Scientist: An asparagine on one of the target's helices offers a polar side chain among hydrophobic neighbours. The target is a DUF4326 domain-containing protein from Frankiaceae, and the binder is a nanobody.

Target sequence: MATTTSTLVRPPRVRLSRARGWRMPAGTIKVDRTTRWGNPFDYRQLGRVEAIRRYIAWINGEGPDERPGGRRVGMVSRAWVLGHLPVLAGHPLACWCPPSTPGGPPICHADVLLDLANPGGGP

Starting nanobody: QLQLVESGGGLVQAGGSLRLSCTASGSANLMGWFRQGPGKEREFVAVINWNSGNTYYVDSVKGRFTISRDNAKNTLYLQMNSLKSEDTAVYYCAAFNVTLRRAYAYWGKGTRVTVSS

Predicted starting complex, target first:
């Protein structure tokens, strides 16, 4: 019996907004620093380039598994994030960072999470 | 495109041991083992940073499971000792290449481990 697998378009990265009337699209999962998905490296202190650089090194296995997350989150865990990637598959992911330039480097950990959670769209 | 092939799964009695292998067709920054038990979501087991050899384990397997690598054979191992019925799952090899340009995740098809009481 052949297994049927549809090729899904990579879900969009959504930018959170406080603008009047803005609503998060249905099915979107928030991955900002108020959640366990958040980048433990705060771009407000480090700048976006350094924050994403450190995130990438961390998610690749460098440094301690747990690091302080955002306010009220406590520690965030690389192992938890990697282990729960299936929860994110197929969902748009929302964060405060501006959108990445098409074809340019990611500037937000949400772009990394989208790629990791949706591997069918890879090379 | 990275290919991952697991082997070594099987039926084993509680308290027993198994060694899983995963052969990769290329290199990755981070490799690891995940598992999915009956009716459960896929969960993390262990990871190894391929270059440094640094490892991390989920608490429930610490002291019982050992992840290791053989760079020459491009092969990842999971030595599973003191197996418990709760370790029954399909075990998946995973590889992650995360760069400033793009992140990739690769998954094997899995190898079944059944721990009988």
């Amino acid at each position: 019996m052949a297994t049927t697998t549809s090729t899904l378009v990579r879900p969009p990265r959504v930018r959170l907004s406080r603008a009047r009337g803005w609503r998060m699209p249905a099915g979107t999962i928030k991955v900002d620093r108020t959640t366990r998905w958040g980048n433990p490296f705060d771009y407000r202190q480090l700048g976006r380039v350094e924050a994403i650089r450190r995130y990438i090194a961390w998610i690749n296995g460098e440094g301690p598994d747990e690091r302080p997350g955002g306010r009220r989150v406590g520690m965030v865990s690389r192992a938890w994030v990697l282990g729960h990637l299936p929860v994110l598959a197929g969902h748009p992911l929302a964060c405060w960072c501006p959108p990445s330039t098409p074809g340019g480097p990611p500037i937000c950990h949400a772009d990394v999470l989208l790629d990791l959670a949706n591997p069918g769209g890879g090379p | 495109q990275l290919q991952l092939v697991e082997s070594g799964g099987g039926l084993v009695q509680a308290g027993g041991s198994l060694r899983l292998s995963c052969t990769a067709s290329g290199s990755a920054n981070l490799m690891g083992w995940f598992r999915q038990g009956p009716g459960k979501e896929r969960e993390f087991v262990a990871v190894i940073n391929w270059n440094s050899g640094n490892t991390y384990y989920v608490d429930s397997v610490k002291g019982r499971f050992t992840i290791s690598r053989d760079n020459a054979k491009n092969t990842l191992y999971l030595q599973m000792n003191s197996l418990k019925s709760e370790d029954t799952a399909v075990y998946y090899c995973a590889a992650f290449n995360v760069t400033l340009r793009r992140a990739y995740a690769y998954w094997g098809k899995g190898t079944r481990v059944t721990v009988s009481s």

How do they meet?

Colleague: All structures and binding changes here are computed predictions, unconfirmed by measurement. Numbering is sequential along each chain, with no antibody scheme. That asparagine is target N60, contacted by binder N29, L30, N49 and V98. The binder's third loop, CDR3, lies against target I56, I59, V112 and L116, while its framework meets target A79, L82 and G83. Each candidate is made from, and compared with, the best design so far, the parent.

Scientist: Is the Y56H+A103Y candidate a stronger binder?

Colleague: No, it is predicted to be weaker. Binder H56 loses the tyrosine's hydrogen bond to target D65 and its contact with target A79. Binder Y103 reaches target P106 but gives up a backbone hydrogen bond to target D115, and the nanobody shifts. Either change could be responsible.

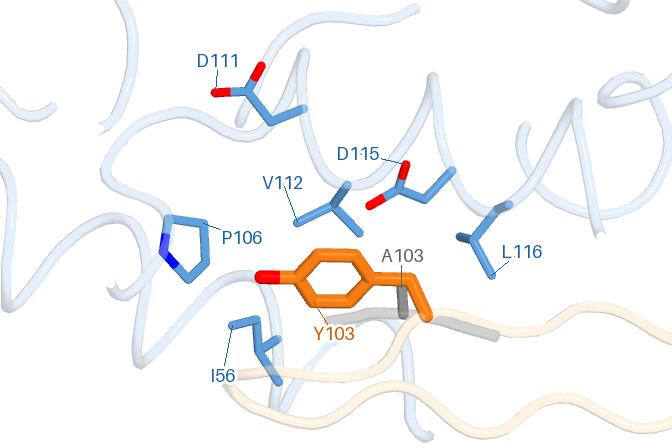
A103Y, with the old side chain gray, the new one orange, and target residues including P106, V112, D115 and L116 blue. Only one of the repeated predictions is pictured each time, with dashes for its possible hydrogen bonds; a bond that most other predictions lack is treated as absent in the text.

Scientist: Is N49R+T99S favourable or unfavourable for binding?

Colleague: Favourable, by prediction, so this becomes the parent. Binder position 49 trades a hydrogen bond to the target's N60 backbone for contact with G61 and a salt bridge with E62. Binder position 99 only grazes target I56 either way. Charge pairing is a plausible reason, though the changes come together.

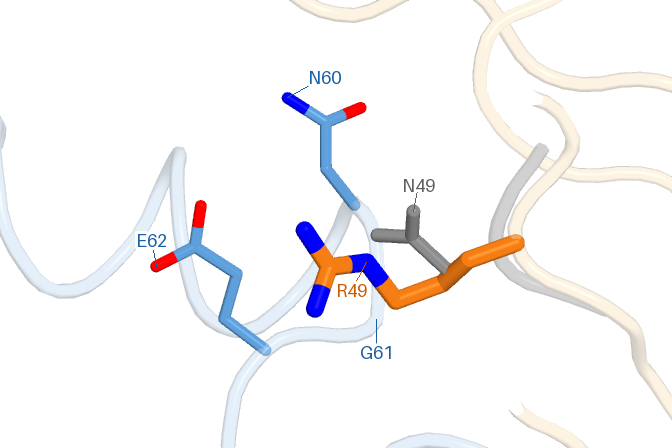
N49R beside target N60, G61 and E62.

Scientist: Tell me what L30Y does to affinity.

Colleague: It lowers predicted affinity sharply. The leucine rests against target N60; tyrosine also reaches target G61 and L82 and hydrogen-bonds to R78. Those added contacts don't explain the loss, although the ring may be too bulky here.

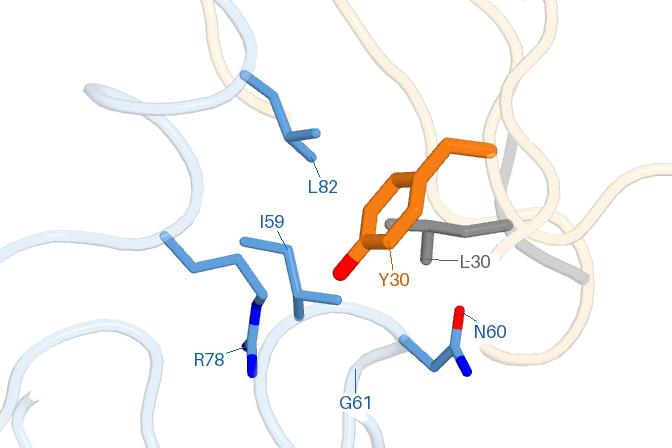
L30Y beside target N60, G61, R78 and L82.

Scientist: Should N29G be considered a downgrade from the parent?

Colleague: Yes, a predicted downgrade. Binder N29 lies against target N60, whereas glycine holds no lasting contact. Removing the side chain may also loosen the loop.

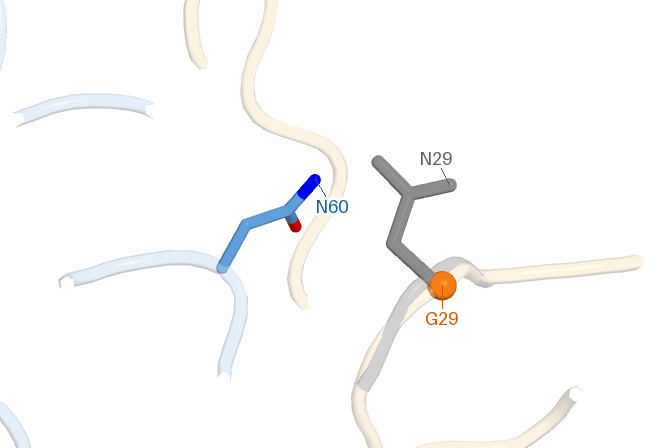
N29G beside target N60.

Scientist: Does L30F+L100V weaken binding?

Colleague: Yes, in the model it does. Binder F30 extends beyond target N60 to G61, R78 and L82, while the shorter V100 scarcely reaches target I56. Binder W107 gains target P119, but binder F34, F44 and R49 lose packing against target L82, A79 and E62, respectively. The cost could come from either change.

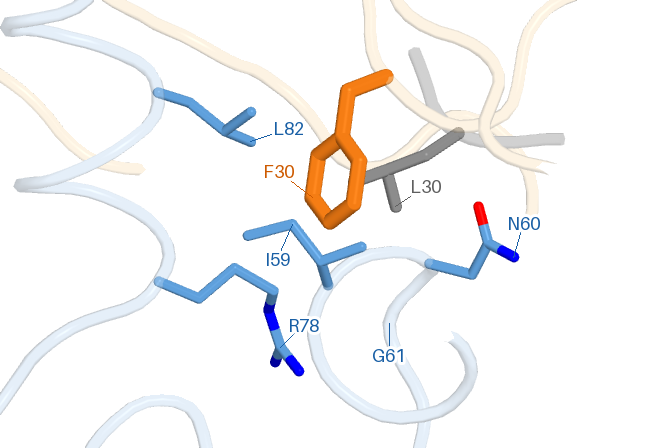
L30F beside target N60, G61, R78 and L82.

Scientist: Would F96V+L100T strengthen the binder's grip?

Colleague: No, the predicted grip is much weaker. In the parent, F96 sits against target L82 and L100 against target I56. Both smaller replacements merely brush the surface. Losing two hydrophobic contacts probably outweighs a new hydrogen bond from binder R102 to the target's P123 backbone.

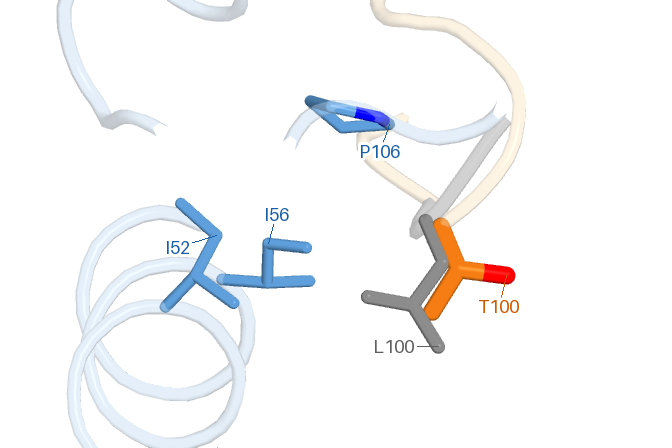
L100T beside target I52, I56 and P106.

Scientist: Is the F96R candidate a stronger binder?

Colleague: No, it is predicted to be far weaker. It cannot be placed reliably on the target, so its contacts are unknown. A charged side chain is presumably a poor substitute for the ring against hydrophobic target L82.

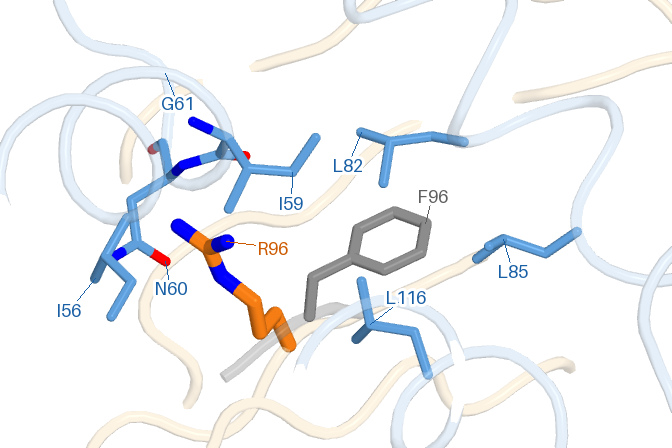
F96R laid onto the parent's pose, near target I59, N60, L82 and L116.

Scientist: Is N97Q favourable or unfavourable?

Colleague: Favourable for predicted binding, and it is carried forward. Both amides only skim target N60, so local contacts don't explain the gain. Elsewhere, binder Y56 gains a hydrogen bond to target D65, which suggests an indirect effect.

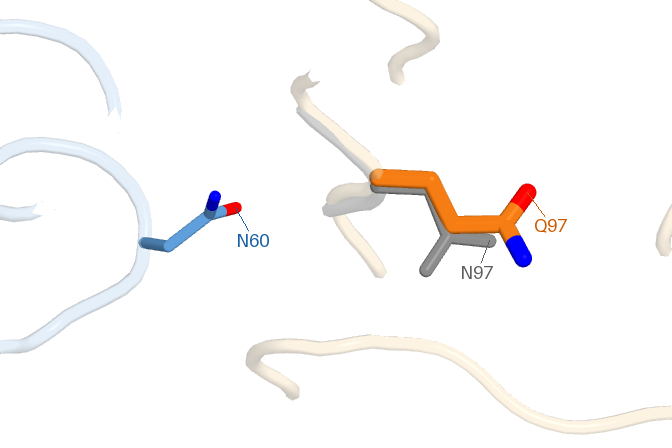
N97Q beside target N60.

Scientist: What does R49Y+R101Y do to affinity?

Colleague: It lowers computed affinity. Binder Y49 meets target N60, G61 and L82 and hydrogen-bonds to R78, but the salt bridge with target E62 disappears. Binder position 101 hardly touches the target either way. Binder L30 loses target N60, and the framework contacts rearrange. The missing charge pair may matter, but it is not isolated.

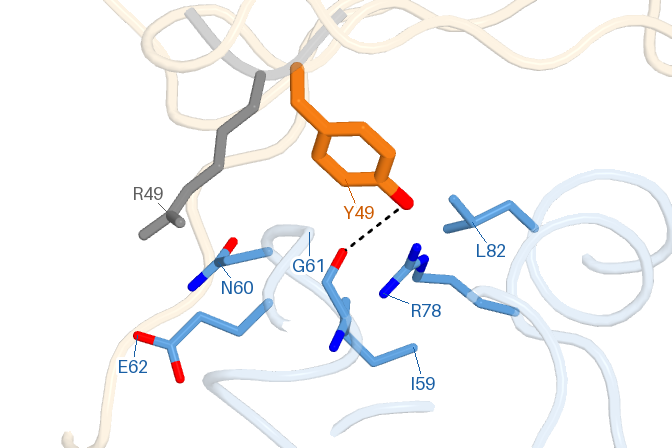
R49Y beside target N60, G61, E62, R78 and L82.

Scientist: Is L30Y+F96I a downgrade?

Colleague: Yes, a large predicted downgrade. The parent's L30 and F96 rest on target N60 and L82, but this candidate has no dependable placement to compare. L30Y is already costly alone, so the share due to F96I is unclear.

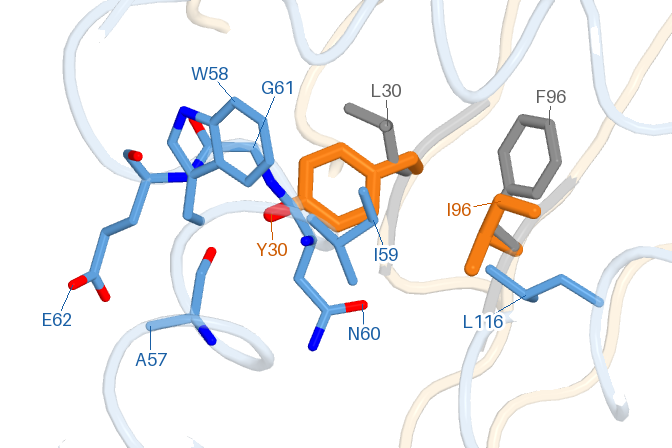
L30Y+F96I laid onto the parent's pose, near target I59, N60, G61 and L116.

Scientist: Does S99H+Y104W weaken binding?

Colleague: Yes, modelled binding falls greatly. Binder position 99 stays marginal, and the ring at 104 moves from target P123 to G122. Binder Y56 switches its hydrogen bond from target D65 to R78, and binder L100 loses target I56. The larger side chains may disturb how CDR3 sits.

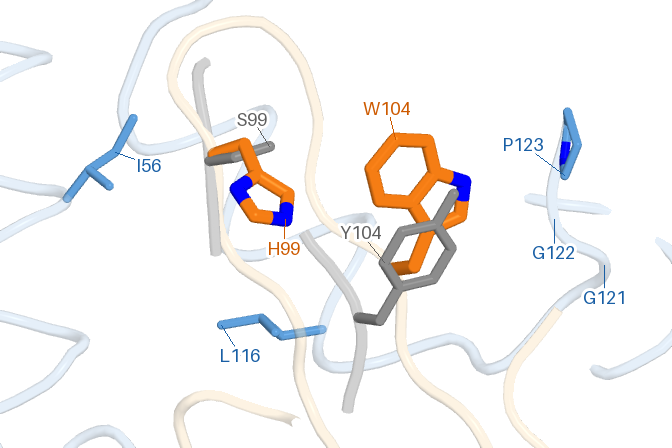
S99H+Y104W beside target I56, L116, G122 and P123.

Scientist: Would R49N+S99T strengthen the grip?

Colleague: No, it weakens the predicted grip. Restoring both starting residues exchanges the salt bridge with target E62 for the hydrogen bond to the N60 backbone, with position 99 still peripheral. Binder Y56 loses its bond to target D65, and V98 loses packing against target N60 and L116. The R49 and S99 pair thus remains preferred with Q97 present.

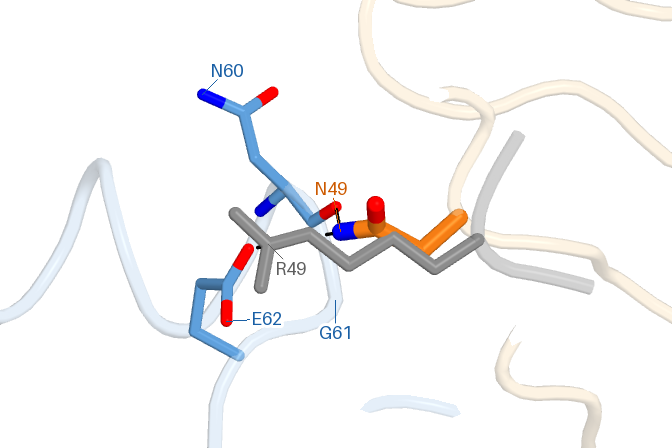
R49N beside target N60, G61 and E62.

Scientist: Is the V98I candidate a stronger binder?

Colleague: No, it is expected to be much weaker. Isoleucine keeps valine's contacts with target I56, I59, N60 and L116, including the backbone hydrogen bond to N60. However, binder A103 and Y56 lose their hydrogen bonds to target D115 and D65. One extra carbon in a snug site may displace other parts of the binder.

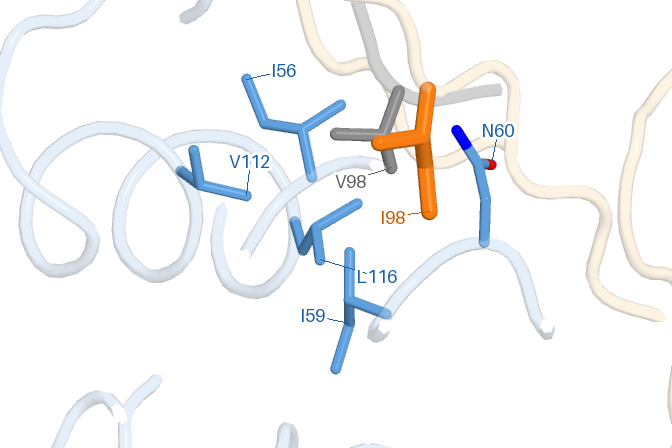
V98I among target I56, I59, N60, V112 and L116.

Scientist: Is N29D+L100I favourable or unfavourable for binding?

Colleague: Strongly unfavourable, by prediction. Binder D29 still meets target N60, but I100 only grazes target I56, and binder V98 loses target L116. The new negative charge, isoleucine's branching near the backbone, or both could be responsible.

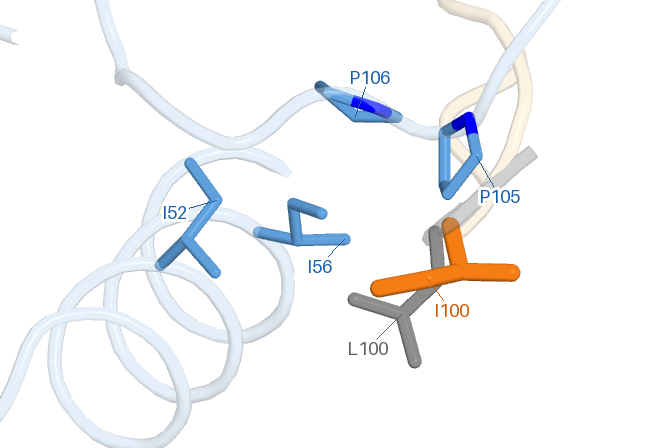
L100I beside target I52, I56, P105 and P106.

Scientist: Tell me what R49N+L100I does to affinity.

Colleague: It lowers predicted affinity. Here binder I100 keeps target I56 and adds P105. Binder N49 bonds to the target's N60 backbone in place of the E62 salt bridge, and binder Y56 loses its bond to target D65. These polar losses may explain the decline, though isoleucine could contribute.

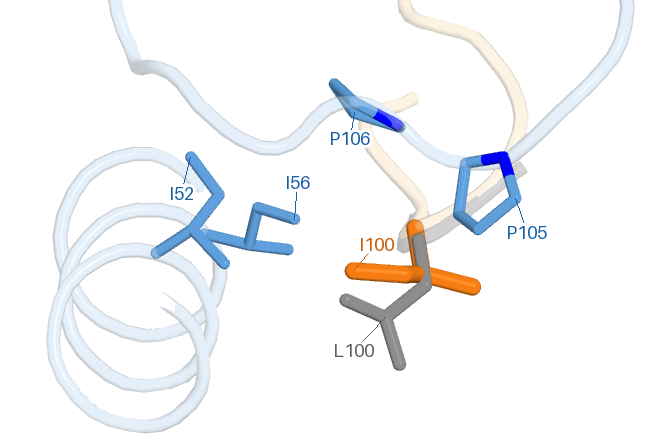
L100I near target I52, I56, P105 and P106.

Scientist: Should N51S+A105S be considered a downgrade?

Colleague: No, it is a predicted upgrade and becomes the parent. Binder position 51 makes no lasting target contact either way. Binder S105 keeps alanine's contact with target L116 and adds a hydrogen bond to its backbone. A small hydroxyl plausibly suits that spot, though an indirect contribution from N51S remains possible.

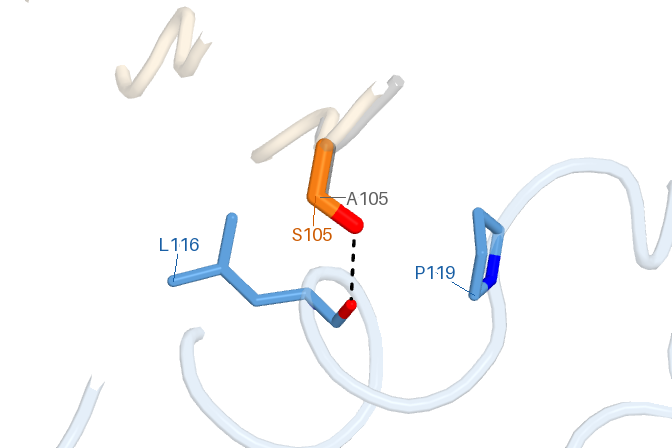
A105S beside target L116 and P119.

Scientist: Does R49N+Q97N weaken binding?

Colleague: Yes, predicted binding drops steeply. Binder position 49 again swaps the salt bridge with target E62 for a bond to the N60 backbone, and position 97 loses its faint touch on target N60. Binder Y106 gains target P123, apparently without compensating. The two reversions cannot be separated here.

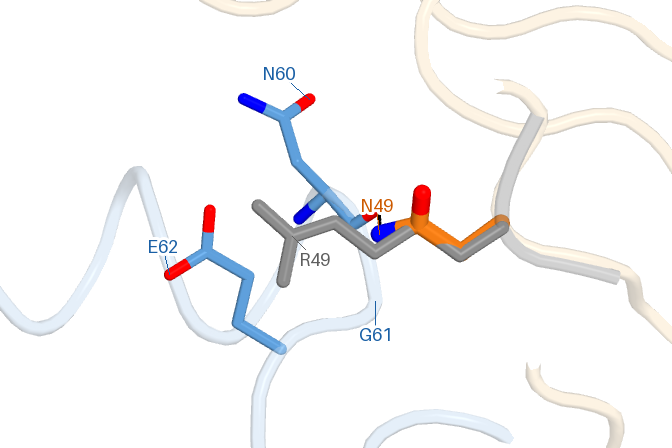
R49N near target N60, G61 and E62.

Scientist: Which design comes out best overall?

Colleague: The one carrying N49R+N51S+N97Q+T99S+A105S. It is predicted to bind far better than the start, with a confidently modelled interface.

Its sequence: QLQLVESGGGLVQAGGSLRLSCTASGSANLMGWFRQGPGKEREFVAVIRWSSGNTYYVDSVKGRFTISRDNAKNTLYLQMNSLKSEDTAVYYCAAFQVSLRRAYSYWGKGTRVTVSS

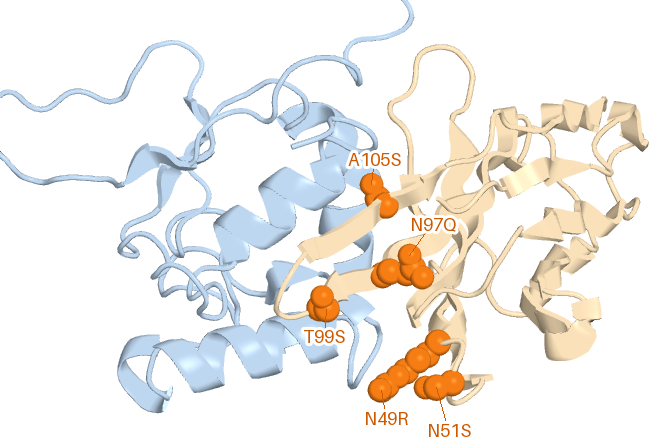
The whole final complex, with the target pale blue, the binder pale orange, and side chains that differ from the start as orange spheres.

Scientist: What does this target want from a binder?

Colleague: The predictions favour a closely fitted hydrophobic centre. Binder V98 sits among target I56, I59, V112 and L116, with its backbone bonded to N60. Binder F96 supplies a ring against target L82, L100 covers target I56, and small A103 bonds through its backbone to target D115. Binder N29 and L30 flank target N60, while the binder's aromatic F34, F44 and Y56 cover target L82, G83, A79 and D65.

Around that centre, they favour arginine at binder position 49 to pair with target E62, and serine at 105 to bond with the target's L116 backbone, though both are inferred from paired changes. Glutamine at binder position 97 helps on its own, perhaps indirectly.

In the binder, they argue against aromatic rings at 30, glycine at 29, arginine at 96 and even the small step to isoleucine at 98. Every candidate replacing L100 also fares worse, always alongside another change. Extra contacts alone are a poor guide: the predictions favour adding polar interactions at the edge while preserving the shape of the centre.